Reading a nanobody's grip on a MORN repeat protein, one mutation at a time

A tryptophan stands out on this target. It sits in a strand, flanked by an arginine and an isoleucine, and offers a broad aromatic surface along with a backbone that can hydrogen-bond. The target is a MORN repeat protein from Leptospira, and the binder is a nanobody. No binding was ever measured here: the structures and the outcomes alike are computed by a structure prediction model.

Target sequence: MAYENGDRFDGEFFEDIKHGSGIYHYSNGDVFEGEYQFGYKEGPGVYRYANGDQYIGSYSKGKRQGLGKYIYFDGLILDGYWENNHLQGNAKIVNAKGSLVLEGTWKDSRWIGIAPTSSSTNTVEIPNP
Starting nanobody: QVQLQESGGGLVQAGGSLRLSCAASGSTSSIRSMGWYRQAPGKEREFVAGIIGPDITIYADSVKGRFTISRDNDTVYLQMNSLKPEDTAVYYCAASTRSLIKSESDVKYWGQGTQVTVSS

This is the structural model for those sequences.
């Protein structure tokens, strides 16, 4: 299906609503490949940015949700947890050789902890204000 | 060939706020990350804040919770709240063709700097 904004969807429909597997091509050059339910990204997917970055993980109601990887074009990999599109809790960035480059804690994709002072918490807990 | 121009520095009393801006021009499509460094008199230049993804940010411990970095296309901003005398420094805009900008070795382009002075 081709849309007026230049986007294109190649995939499954149920009653004219995106449902099942599909590939969504954004007019800006981004590409999403994954599962849809009732018009929203739901379940596993890969989001490829036009700049060469990508995200591999799960979606819920159109938003990134759960464990995932943000893979930079230059080979860095950010391993983290997403909630409602935002990086939450402890995450690590490793290089292509697997060596640790950065470790820290985020709340709503904003850094709230310092590397290398990470306290090695095993739970994803977001401090209250 | 990227040029960075800072603005928004100045004199402010402790507890006050300033907003720095940095406009990038030239071959800006090569820029992958942007951020801010600062250098206080007699000290080494230190990382302040950076943008390393669509909305993923990093801050130095000394400024977390008080400073907010944001980006609109080729312009990066630093909102500085609850300023302290220790924040007095020349603030430098930084840009990199690499994904991270937390180390000076990652920085490819520097601005000329803007002075921020926080009086007690």
């Amino acid at each position: 299906m081709a849309y007026e904004n230049g986007d294109r969807f190649d995939g499954e429909f149920f009653e004219d609503i995106k449902h099942g597997s599909g590939i969504y091509h954004y007019s800006n050059g981004d590409v999403f490949e994954g599962e849809y339910q009732f018009g929203y990204k739901e379940g596993p997917g890969v989001y490829r940015y036009a700049n060469g970055d990508q995200y591999i993980g799960s979606y819920s109601k159109g938003k990134r949700q759960g464990l995932g990887k943000y893979i930079y074009f230059d080979g860095l990999i950010l391993d983290g947890y997403w909630e409602n599109n935002h990086l939450q809790g402890n995450a690590k960035i490793v290089n292509a050789k697997g060596s640790l480059v950065l470790e820290g804690t985020w709340k709503d994709s904003r850094w709230i902890g310092i590397a290398p002072t990470s306290s090695s918490t095993n739970t994803v807990e977001i401090p209250n204000p | 060939q990227v040029q960075l121009q800072e603005s928004g520095g100045g004199l402010v009393q402790a507890g006050g706020s300033l907003r720095l801006s940095c406009a990038a021009s030239g071959s800006t499509s090569s820029i992958r990350s942007m951020g801010w460094y600062r250098q206080a008199p007699g000290k080494e230049r230190e990382f302040v804040a950076g943008i390393i993804g669509p909305d993923i940010t990093i801050y130095a411990d000394s400024v977390k919770g008080r400073f907010t970095i944001s980006r609109d296309n080729d312009t990066v901003y630093l909102q500085m709240n609850s300023l302290k005398p220790e924040d007095t420094a020349v603030y430098y805009c930084a840009a990199s063709t690499r994904s991270l900008i937390k180390s000076e070795s990652d920085v490819k382009y520097w601005g000329q700097g803007t002075q921020v002075t926080v009086s007690s």

Residues are counted straight along each chain, so the nanobody numbers may differ from antibody schemes. The tryptophan is Trp111 of the target. In the starting model, the nanobody's second loop (CDR2) runs past it, with Thr57, Ile58 and Tyr59 all touching it. The third loop (CDR3) reaches Tyr72, Asp74 and Leu76, while Arg32 in CDR1 meets Asn51 and Phe73. Each variant below changes the running best, which is the strongest design so far, and replaces it only if it is predicted to do better.

I am working through a panel of designs and would really appreciate your view: does p.Asp55Glu make the binder stick better to the target?

Result: No, it is predicted to make binding much worse, and the start remains the running best. Asp55, in CDR2, hydrogen-bonds through its side chain to the target's His86 and Ser109. With glutamate, the model can no longer place the residue reliably. The charge is unchanged, so the likely culprit is the extra length.

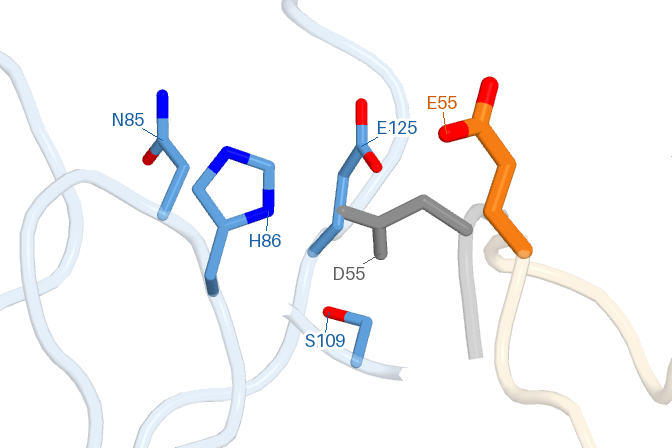
Close-up of p.Asp55Glu with the old side chain in gray, the new one in orange and target residues Asn85, His86, Ser109 and Glu125 in blue. Dashes in these pictures mark polar contacts in a single prediction; the text goes by what most predictions agree on, which may be fewer bonds.

In which direction does p.Thr57Leu push binding?

Result: Downward, and by a large predicted margin, so the running best is unchanged. Thr57 sits in CDR2, where its side chain hydrogen-bonds to the backbone of the target's Ser109 and its own backbone bonds to Trp106, Ser109 and Trp111. Leucine keeps the backbone bonds to the two tryptophans but loses both links to Ser109, and neighboring Asp55 lets go of His86 and Ser109 too. A plausible reason is that leucine has no polar group to replace the hydroxyl.

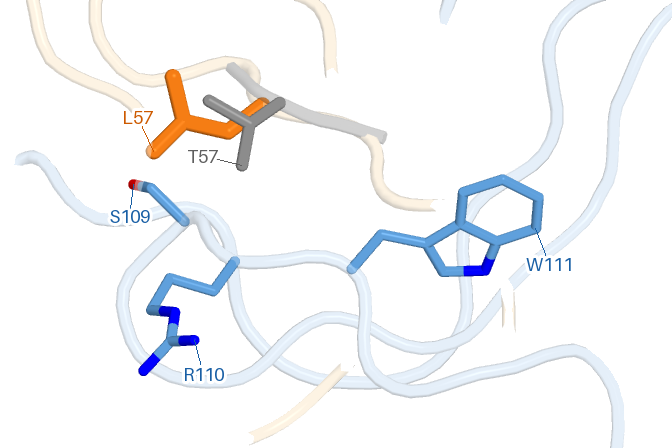
Close-up of p.Thr57Leu beside target residues Ser109, Arg110 and Trp111.

I would like to ask, if you don't mind, whether p.Thr57Ile is bad news for the binding of the binder.

Result: Yes, it's bad news: the model predicts a large loss, and the start is kept. This is the same CDR2 position, with the same threonine bonds to Trp106, Ser109 and Trp111 at stake. Isoleucine is close to threonine in shape but wholly nonpolar, and the model gives it no dependable placement. As with leucine, the missing hydroxyl is the likeliest explanation.

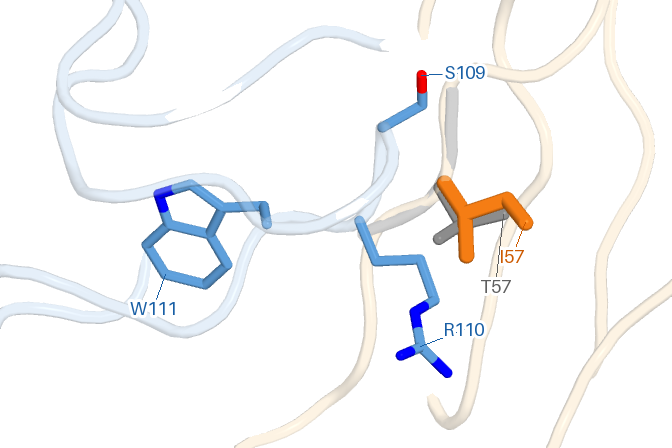
Close-up of p.Thr57Ile beside target residues Ser109, Arg110 and Trp111.

Which better describes the p.Ile58Met variant: a stronger binder than the running best, or a weaker one?

Result: A weaker one, by a wide predicted margin, so the running best stands. Ile58, also in CDR2, rests against the target's Trp106 and Trp111. Methionine is nonpolar as well, yet its position comes out uncertain. Since greasiness is preserved, the compact, branched shape of isoleucine may be what matters beside these tryptophans.

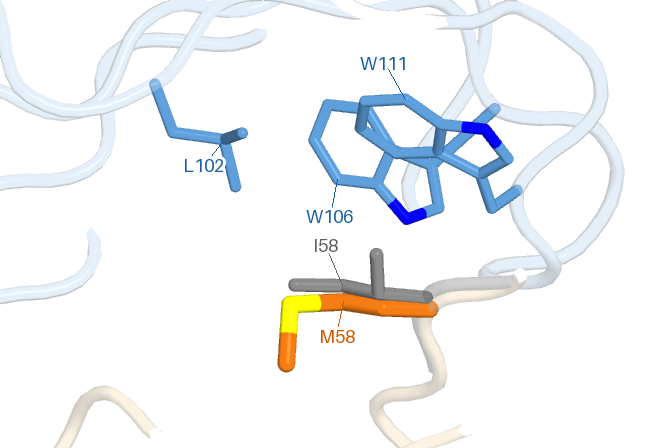
Close-up of p.Ile58Met, laid onto the earlier design's pose, with target residues Leu102, Trp106 and Trp111.

Does p.Ser99Asn make the binder–target association less stable?

Result: Yes, the association is predicted to become far less stable, and the running best does not change. Ser99 lies in CDR3, nestled against the target's Tyr72 and hydrogen-bonded to Asp74 through both backbone and side chain. Asparagine could still hydrogen-bond, but the model does not settle on where it goes. Its larger size is a reasonable suspect.

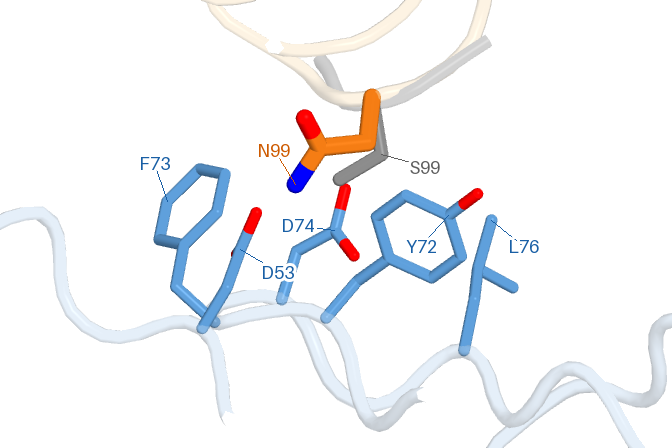
Close-up of p.Ser99Asn, laid onto the earlier design's pose, with target residues Asp53, Tyr72, Phe73, Asp74 and Leu76.

Describe the change in predicted affinity resulting from p.Asp55Gln.

Result: Predicted affinity falls steeply, and the start is still the running best. The aspartate's side-chain bonds to the target's His86 and Ser109 disappear, leaving only a backbone bond to Ser109. Elsewhere, Ile56 loses its contact with Trp106, and Lys102 its contact with Leu102. Glutamine is longer than aspartate, as glutamate is, and also uncharged; the shared extra length is the simplest inference for both failures.

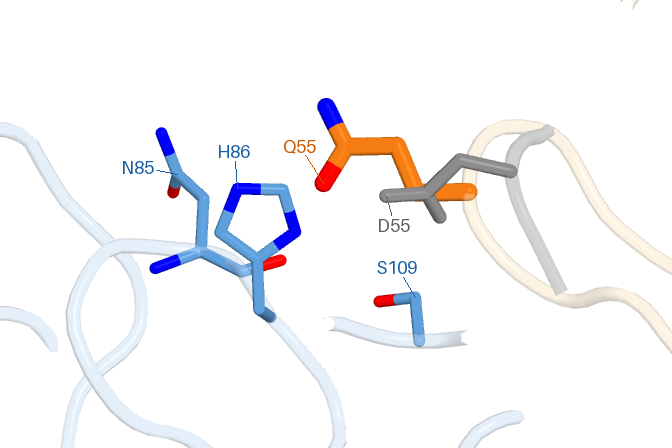
Close-up of p.Asp55Gln beside target residues Asn85, His86 and Ser109.

I am working through a panel of designs and would really appreciate your view: does p.Ser103Pro make the binder stick better to the target?

Result: Yes, it is predicted to improve binding, and this variant becomes the running best. Residue 103 is in CDR3 and has no lasting contact with the target, either as serine or as proline. The only listed change is a loss, that of Lys102 against the target's Leu102. The contacts therefore don't explain the gain.

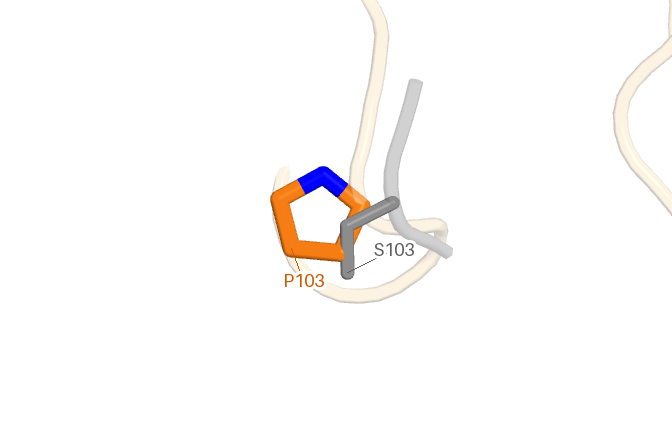
Close-up of p.Ser103Pro, with no target residue close enough to be drawn.

In which direction does p.Arg98Tyr push binding?

Result: Sharply downward, according to the model, so the variant carrying Pro103 remains the running best. Arg98, in CDR3, only grazes the target's Asp74, and tyrosine does the same. One possible reason is the loss of a positive charge near an acidic residue, though so slight a contact accounts poorly for so large a drop.

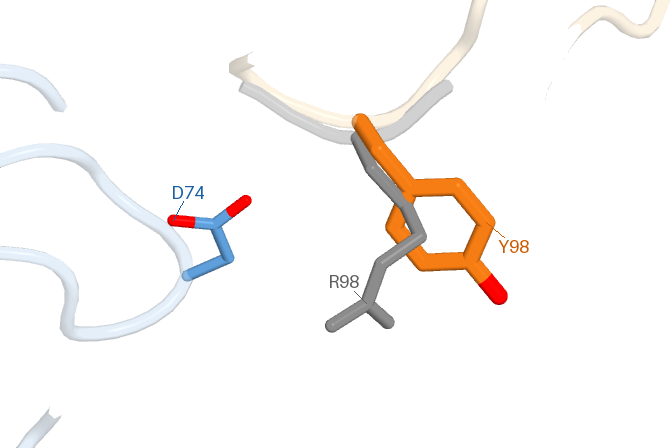
Close-up of p.Arg98Tyr beside target residue Asp74.

I would like to ask, if you don't mind, whether p.Leu100Ile is bad news for the binding of the binder.

Result: Yes, it's bad news, with a large predicted loss, and the running best holds. Leu100 in CDR3 lies against the target's Leu76. Isoleucine keeps that contact and even adds Ile93, while Tyr59 in CDR2 loses its backbone bond to Trp111. The local contacts look no poorer, so they don't really explain the size of the fall.

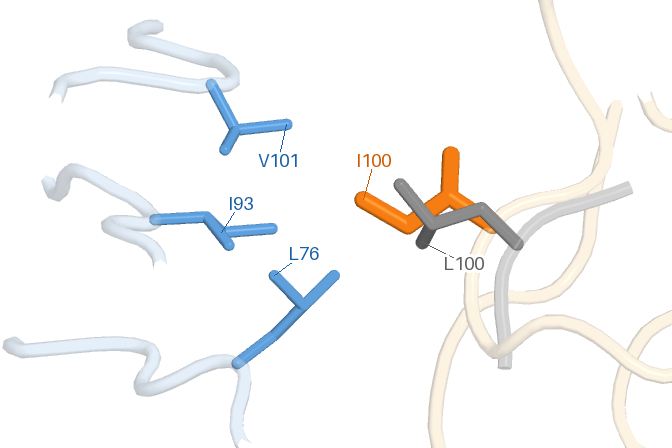
Close-up of p.Leu100Ile beside target residues Leu76, Ile93 and Val101.

Which better describes the p.Arg32Val variant: a stronger binder than the running best, or a weaker one?

Result: A weaker one, and far weaker by prediction; nothing is carried forward. Arg32, in CDR1, lies along the target's Phe73 in the running best, and in the starting model it also hydrogen-bonds to the backbone of Asn51. Valine has no settled position. It is smaller, uncharged and unable to hydrogen-bond through its side chain, which probably leaves this corner unfilled.

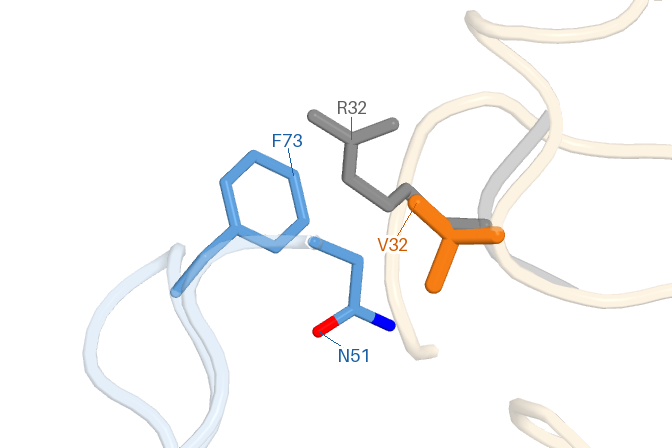
Close-up of p.Arg32Val, laid onto the earlier design's pose, with target residues Asn51 and Phe73.

Does p.Gly53Pro make the binder–target association less stable?

Result: No, the association is predicted to become more stable, and this variant is the new running best. Gly53, in CDR2, has only a faint contact with the target's Tyr70. Proline lies against Tyr70 and Tyr72 and makes a backbone bond to Tyr72, taking over one lost by Ile52. Around it, Arg32 gains a salt bridge with Asp53, Pro54 reaches Trp82 and Ile58 reaches Leu102, while Pro54 leaves Tyr49 and Asp55 leaves Ser109. Nonpolar surface against two tyrosines is a likely contributor.

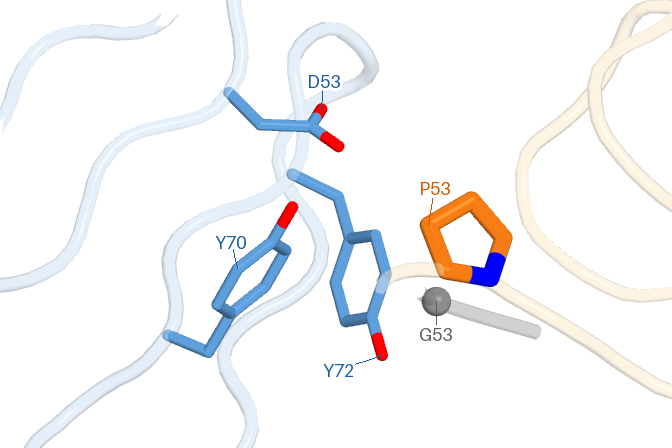
Close-up of p.Gly53Pro beside target residues Asp53, Tyr70 and Tyr72.

Describe the change in predicted affinity resulting from p.Lys102Asn.

Result: Predicted affinity holds steady, so the variant is not adopted. Residue 102, in CDR3, has no lasting contact with the target as lysine or as asparagine. Swapping a long, charged side chain for a short, neutral one seems to matter little where nothing is being held.

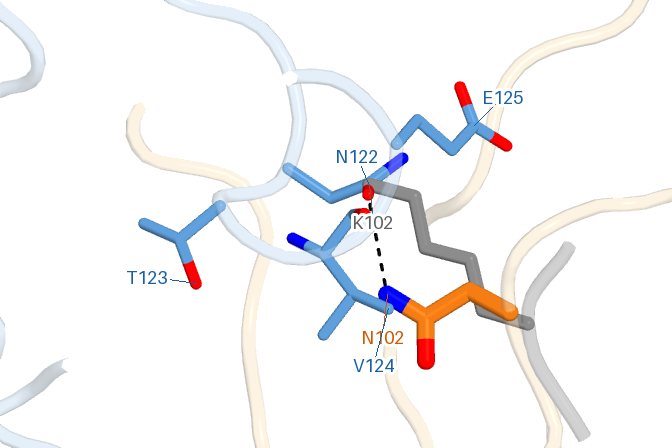
Close-up of p.Lys102Asn beside target residues Asn122, Thr123, Val124 and Glu125.

I am working through a panel of designs and would really appreciate your view: does p.Tyr59Thr make the binder stick better to the target?

Result: Yes, the model expects better binding, and the variant becomes the running best. Tyr59, at the end of CDR2, rests its ring on the target's Trp111 and bonds to it through its backbone. Threonine keeps the backbone bond and gives up the ring contact. Contacts alone would not have forecast a gain; they show only that the aromatic ring is dispensable here.

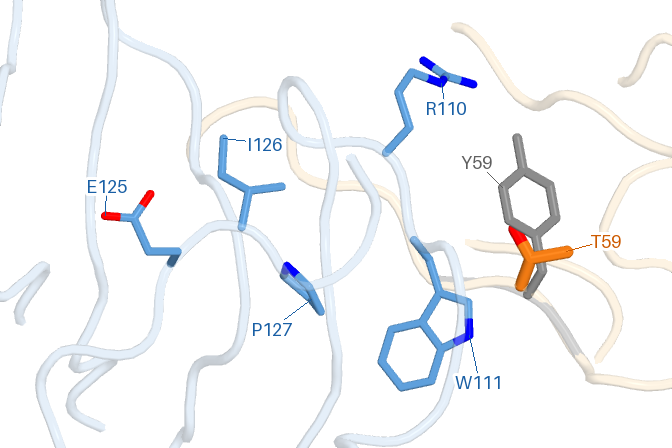
Close-up of p.Tyr59Thr beside target residues Arg110, Trp111, Glu125, Ile126 and Pro127.

In which direction does p.Pro53Leu push binding?

Result: Nowhere; predicted binding stays put, and the running best keeps its proline. Leucine still covers the target's Tyr70 and preserves the backbone bond to Tyr72, losing only the side-chain contact with Tyr72. Both residues are nonpolar, which suggests that this CDR2 position needs greasy surface more than it needs proline itself.

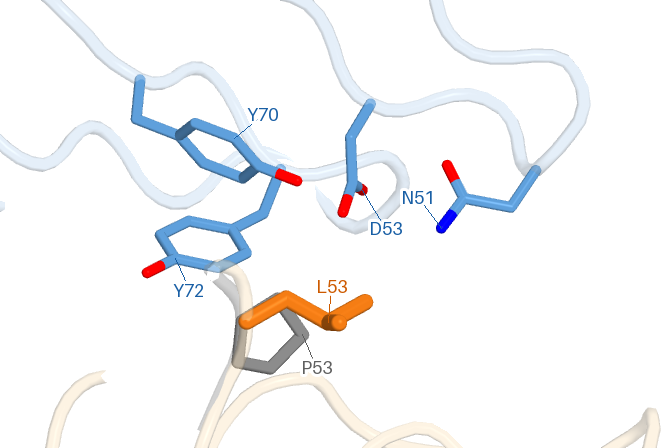
Close-up of p.Pro53Leu beside target residues Asn51, Asp53, Tyr70 and Tyr72.

I would like to ask, if you don't mind, whether p.Pro54Arg is bad news for the binding of the binder.

Result: Yes, it's bad news: binding is predicted to be worse, and the running best stays. Pro54, in CDR2, touches the target's Arg64, Tyr70 and Trp82. Arginine keeps Tyr70 but loses Trp82, and neighboring Pro53 drops its backbone bond to Tyr72. The new side chain also sets one positive charge near another, that of Arg64, and this repulsion probably hurts.

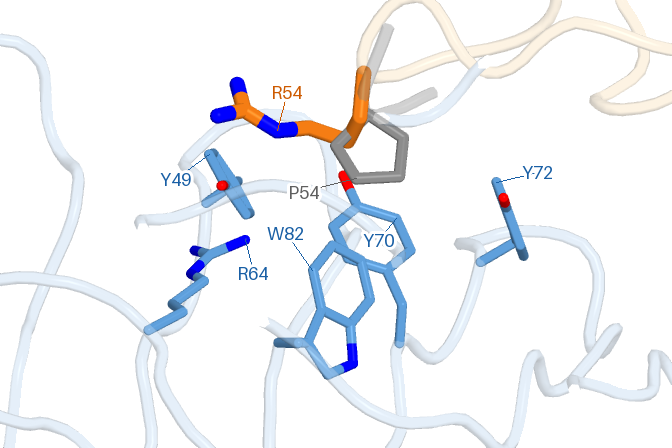
Close-up of p.Pro54Arg beside target residues Tyr49, Arg64, Tyr70, Tyr72 and Trp82.

Which better describes the p.Ser99Tyr variant: a stronger binder than the running best, or a weaker one?

Result: A weaker one, the model predicts, and the running best is retained. Tyrosine touches more of the target than serine does, covering Asp53, Tyr72, Phe73 and Asp74 and hydrogen-bonding to Asp53. However, both of serine's bonds to Asp74 go, and Arg32 loses its salt bridge with Asp53 and its contact with Asn51. Ile56 gains Leu78 in return. The bulky ring seems to disturb its neighbors more than it helps.

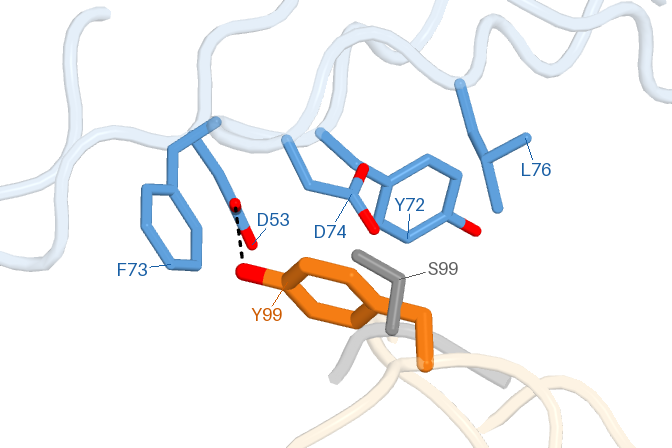
Close-up of p.Ser99Tyr beside target residues Asp53, Tyr72, Phe73, Asp74 and Leu76.

Does p.Ser99Asn make the binder–target association less stable?

Result: Yes, it is predicted to be less stable in this improved background too, and the running best is kept. This time asparagine has a clear position: it touches the target's Tyr72 and Phe73 and hydrogen-bonds to Asp74. The backbone bond to Asp74 is gone, though, and Arg32 loses its hold on Asn51. Again a side chain larger than serine appears to crowd this spot.

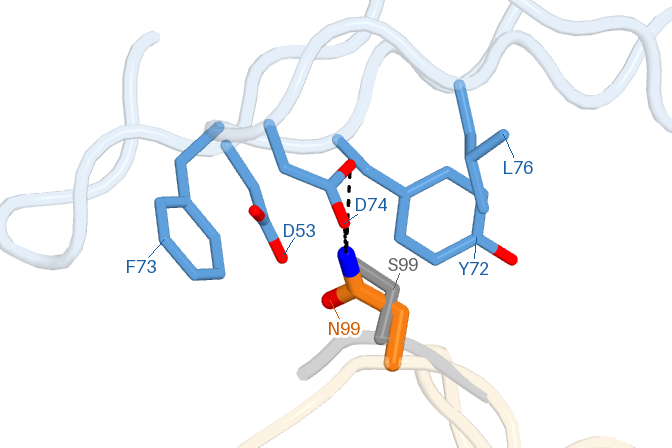
Close-up of p.Ser99Asn in the later background, beside target residues Asp53, Tyr72, Phe73, Asp74 and Leu76.

The overall best is therefore the variant with p.Ser103Pro, p.Gly53Pro and p.Tyr59Thr together, predicted to bind far better than the start.

Final nanobody: QVQLQESGGGLVQAGGSLRLSCAASGSTSSIRSMGWYRQAPGKEREFVAGIIPPDITITADSVKGRFTISRDNDTVYLQMNSLKPEDTAVYYCAASTRSLIKPESDVKYWGQGTQVTVSS

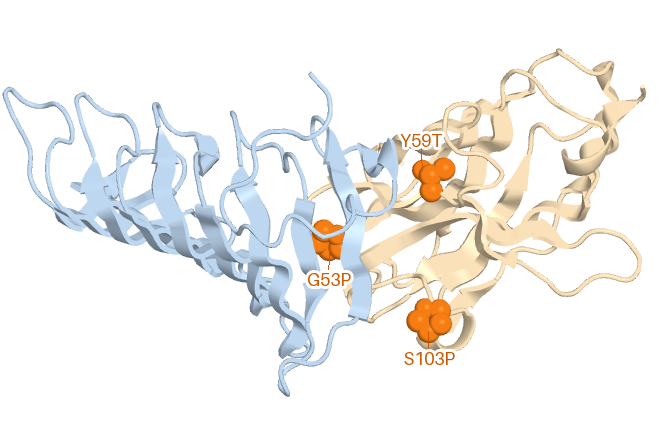
The whole final complex, with the target in pale blue, the binder in pale orange and the side chains that differ from the start as orange spheres.

What does this target want from a binder? The predictions favor a CDR2 that does most of the work. Position 53 calls for a nonpolar side chain over the target's Tyr70; proline and leucine come out alike. Position 54 suits proline against Tyr70 and Trp82, and a positive charge there, close to the target's Arg64, is best avoided. Position 55 favors the short acid aspartate over its longer relatives. Position 57 wants threonine, whose hydroxyl bonds to the target's backbone; leucine and isoleucine both fail. Position 58 favors isoleucine over methionine near Trp111. At position 59 the backbone bond to Trp111 persists without an aromatic ring.

In the other loops, position 32 favors arginine, which in the final model bonds to Asn51, lies on Phe73 and pairs with the target's Asp53. Position 99 wants something as small as serine beside Tyr72 and Asp74, since asparagine and tyrosine both do worse. Position 98 favors arginine, which forms a salt bridge with Asp74 in the final model, and position 100 favors leucine on Leu76, though the contacts explain neither preference fully. Position 102 looks free to vary, at least between lysine and asparagine. Proline at 103 helps for reasons the contacts don't reveal.

The broader lesson is that more contact is not always better. The predictions favor small, well-matched side chains that leave their neighbors' bonds intact over larger ones that gain surface and disturb what is already in place.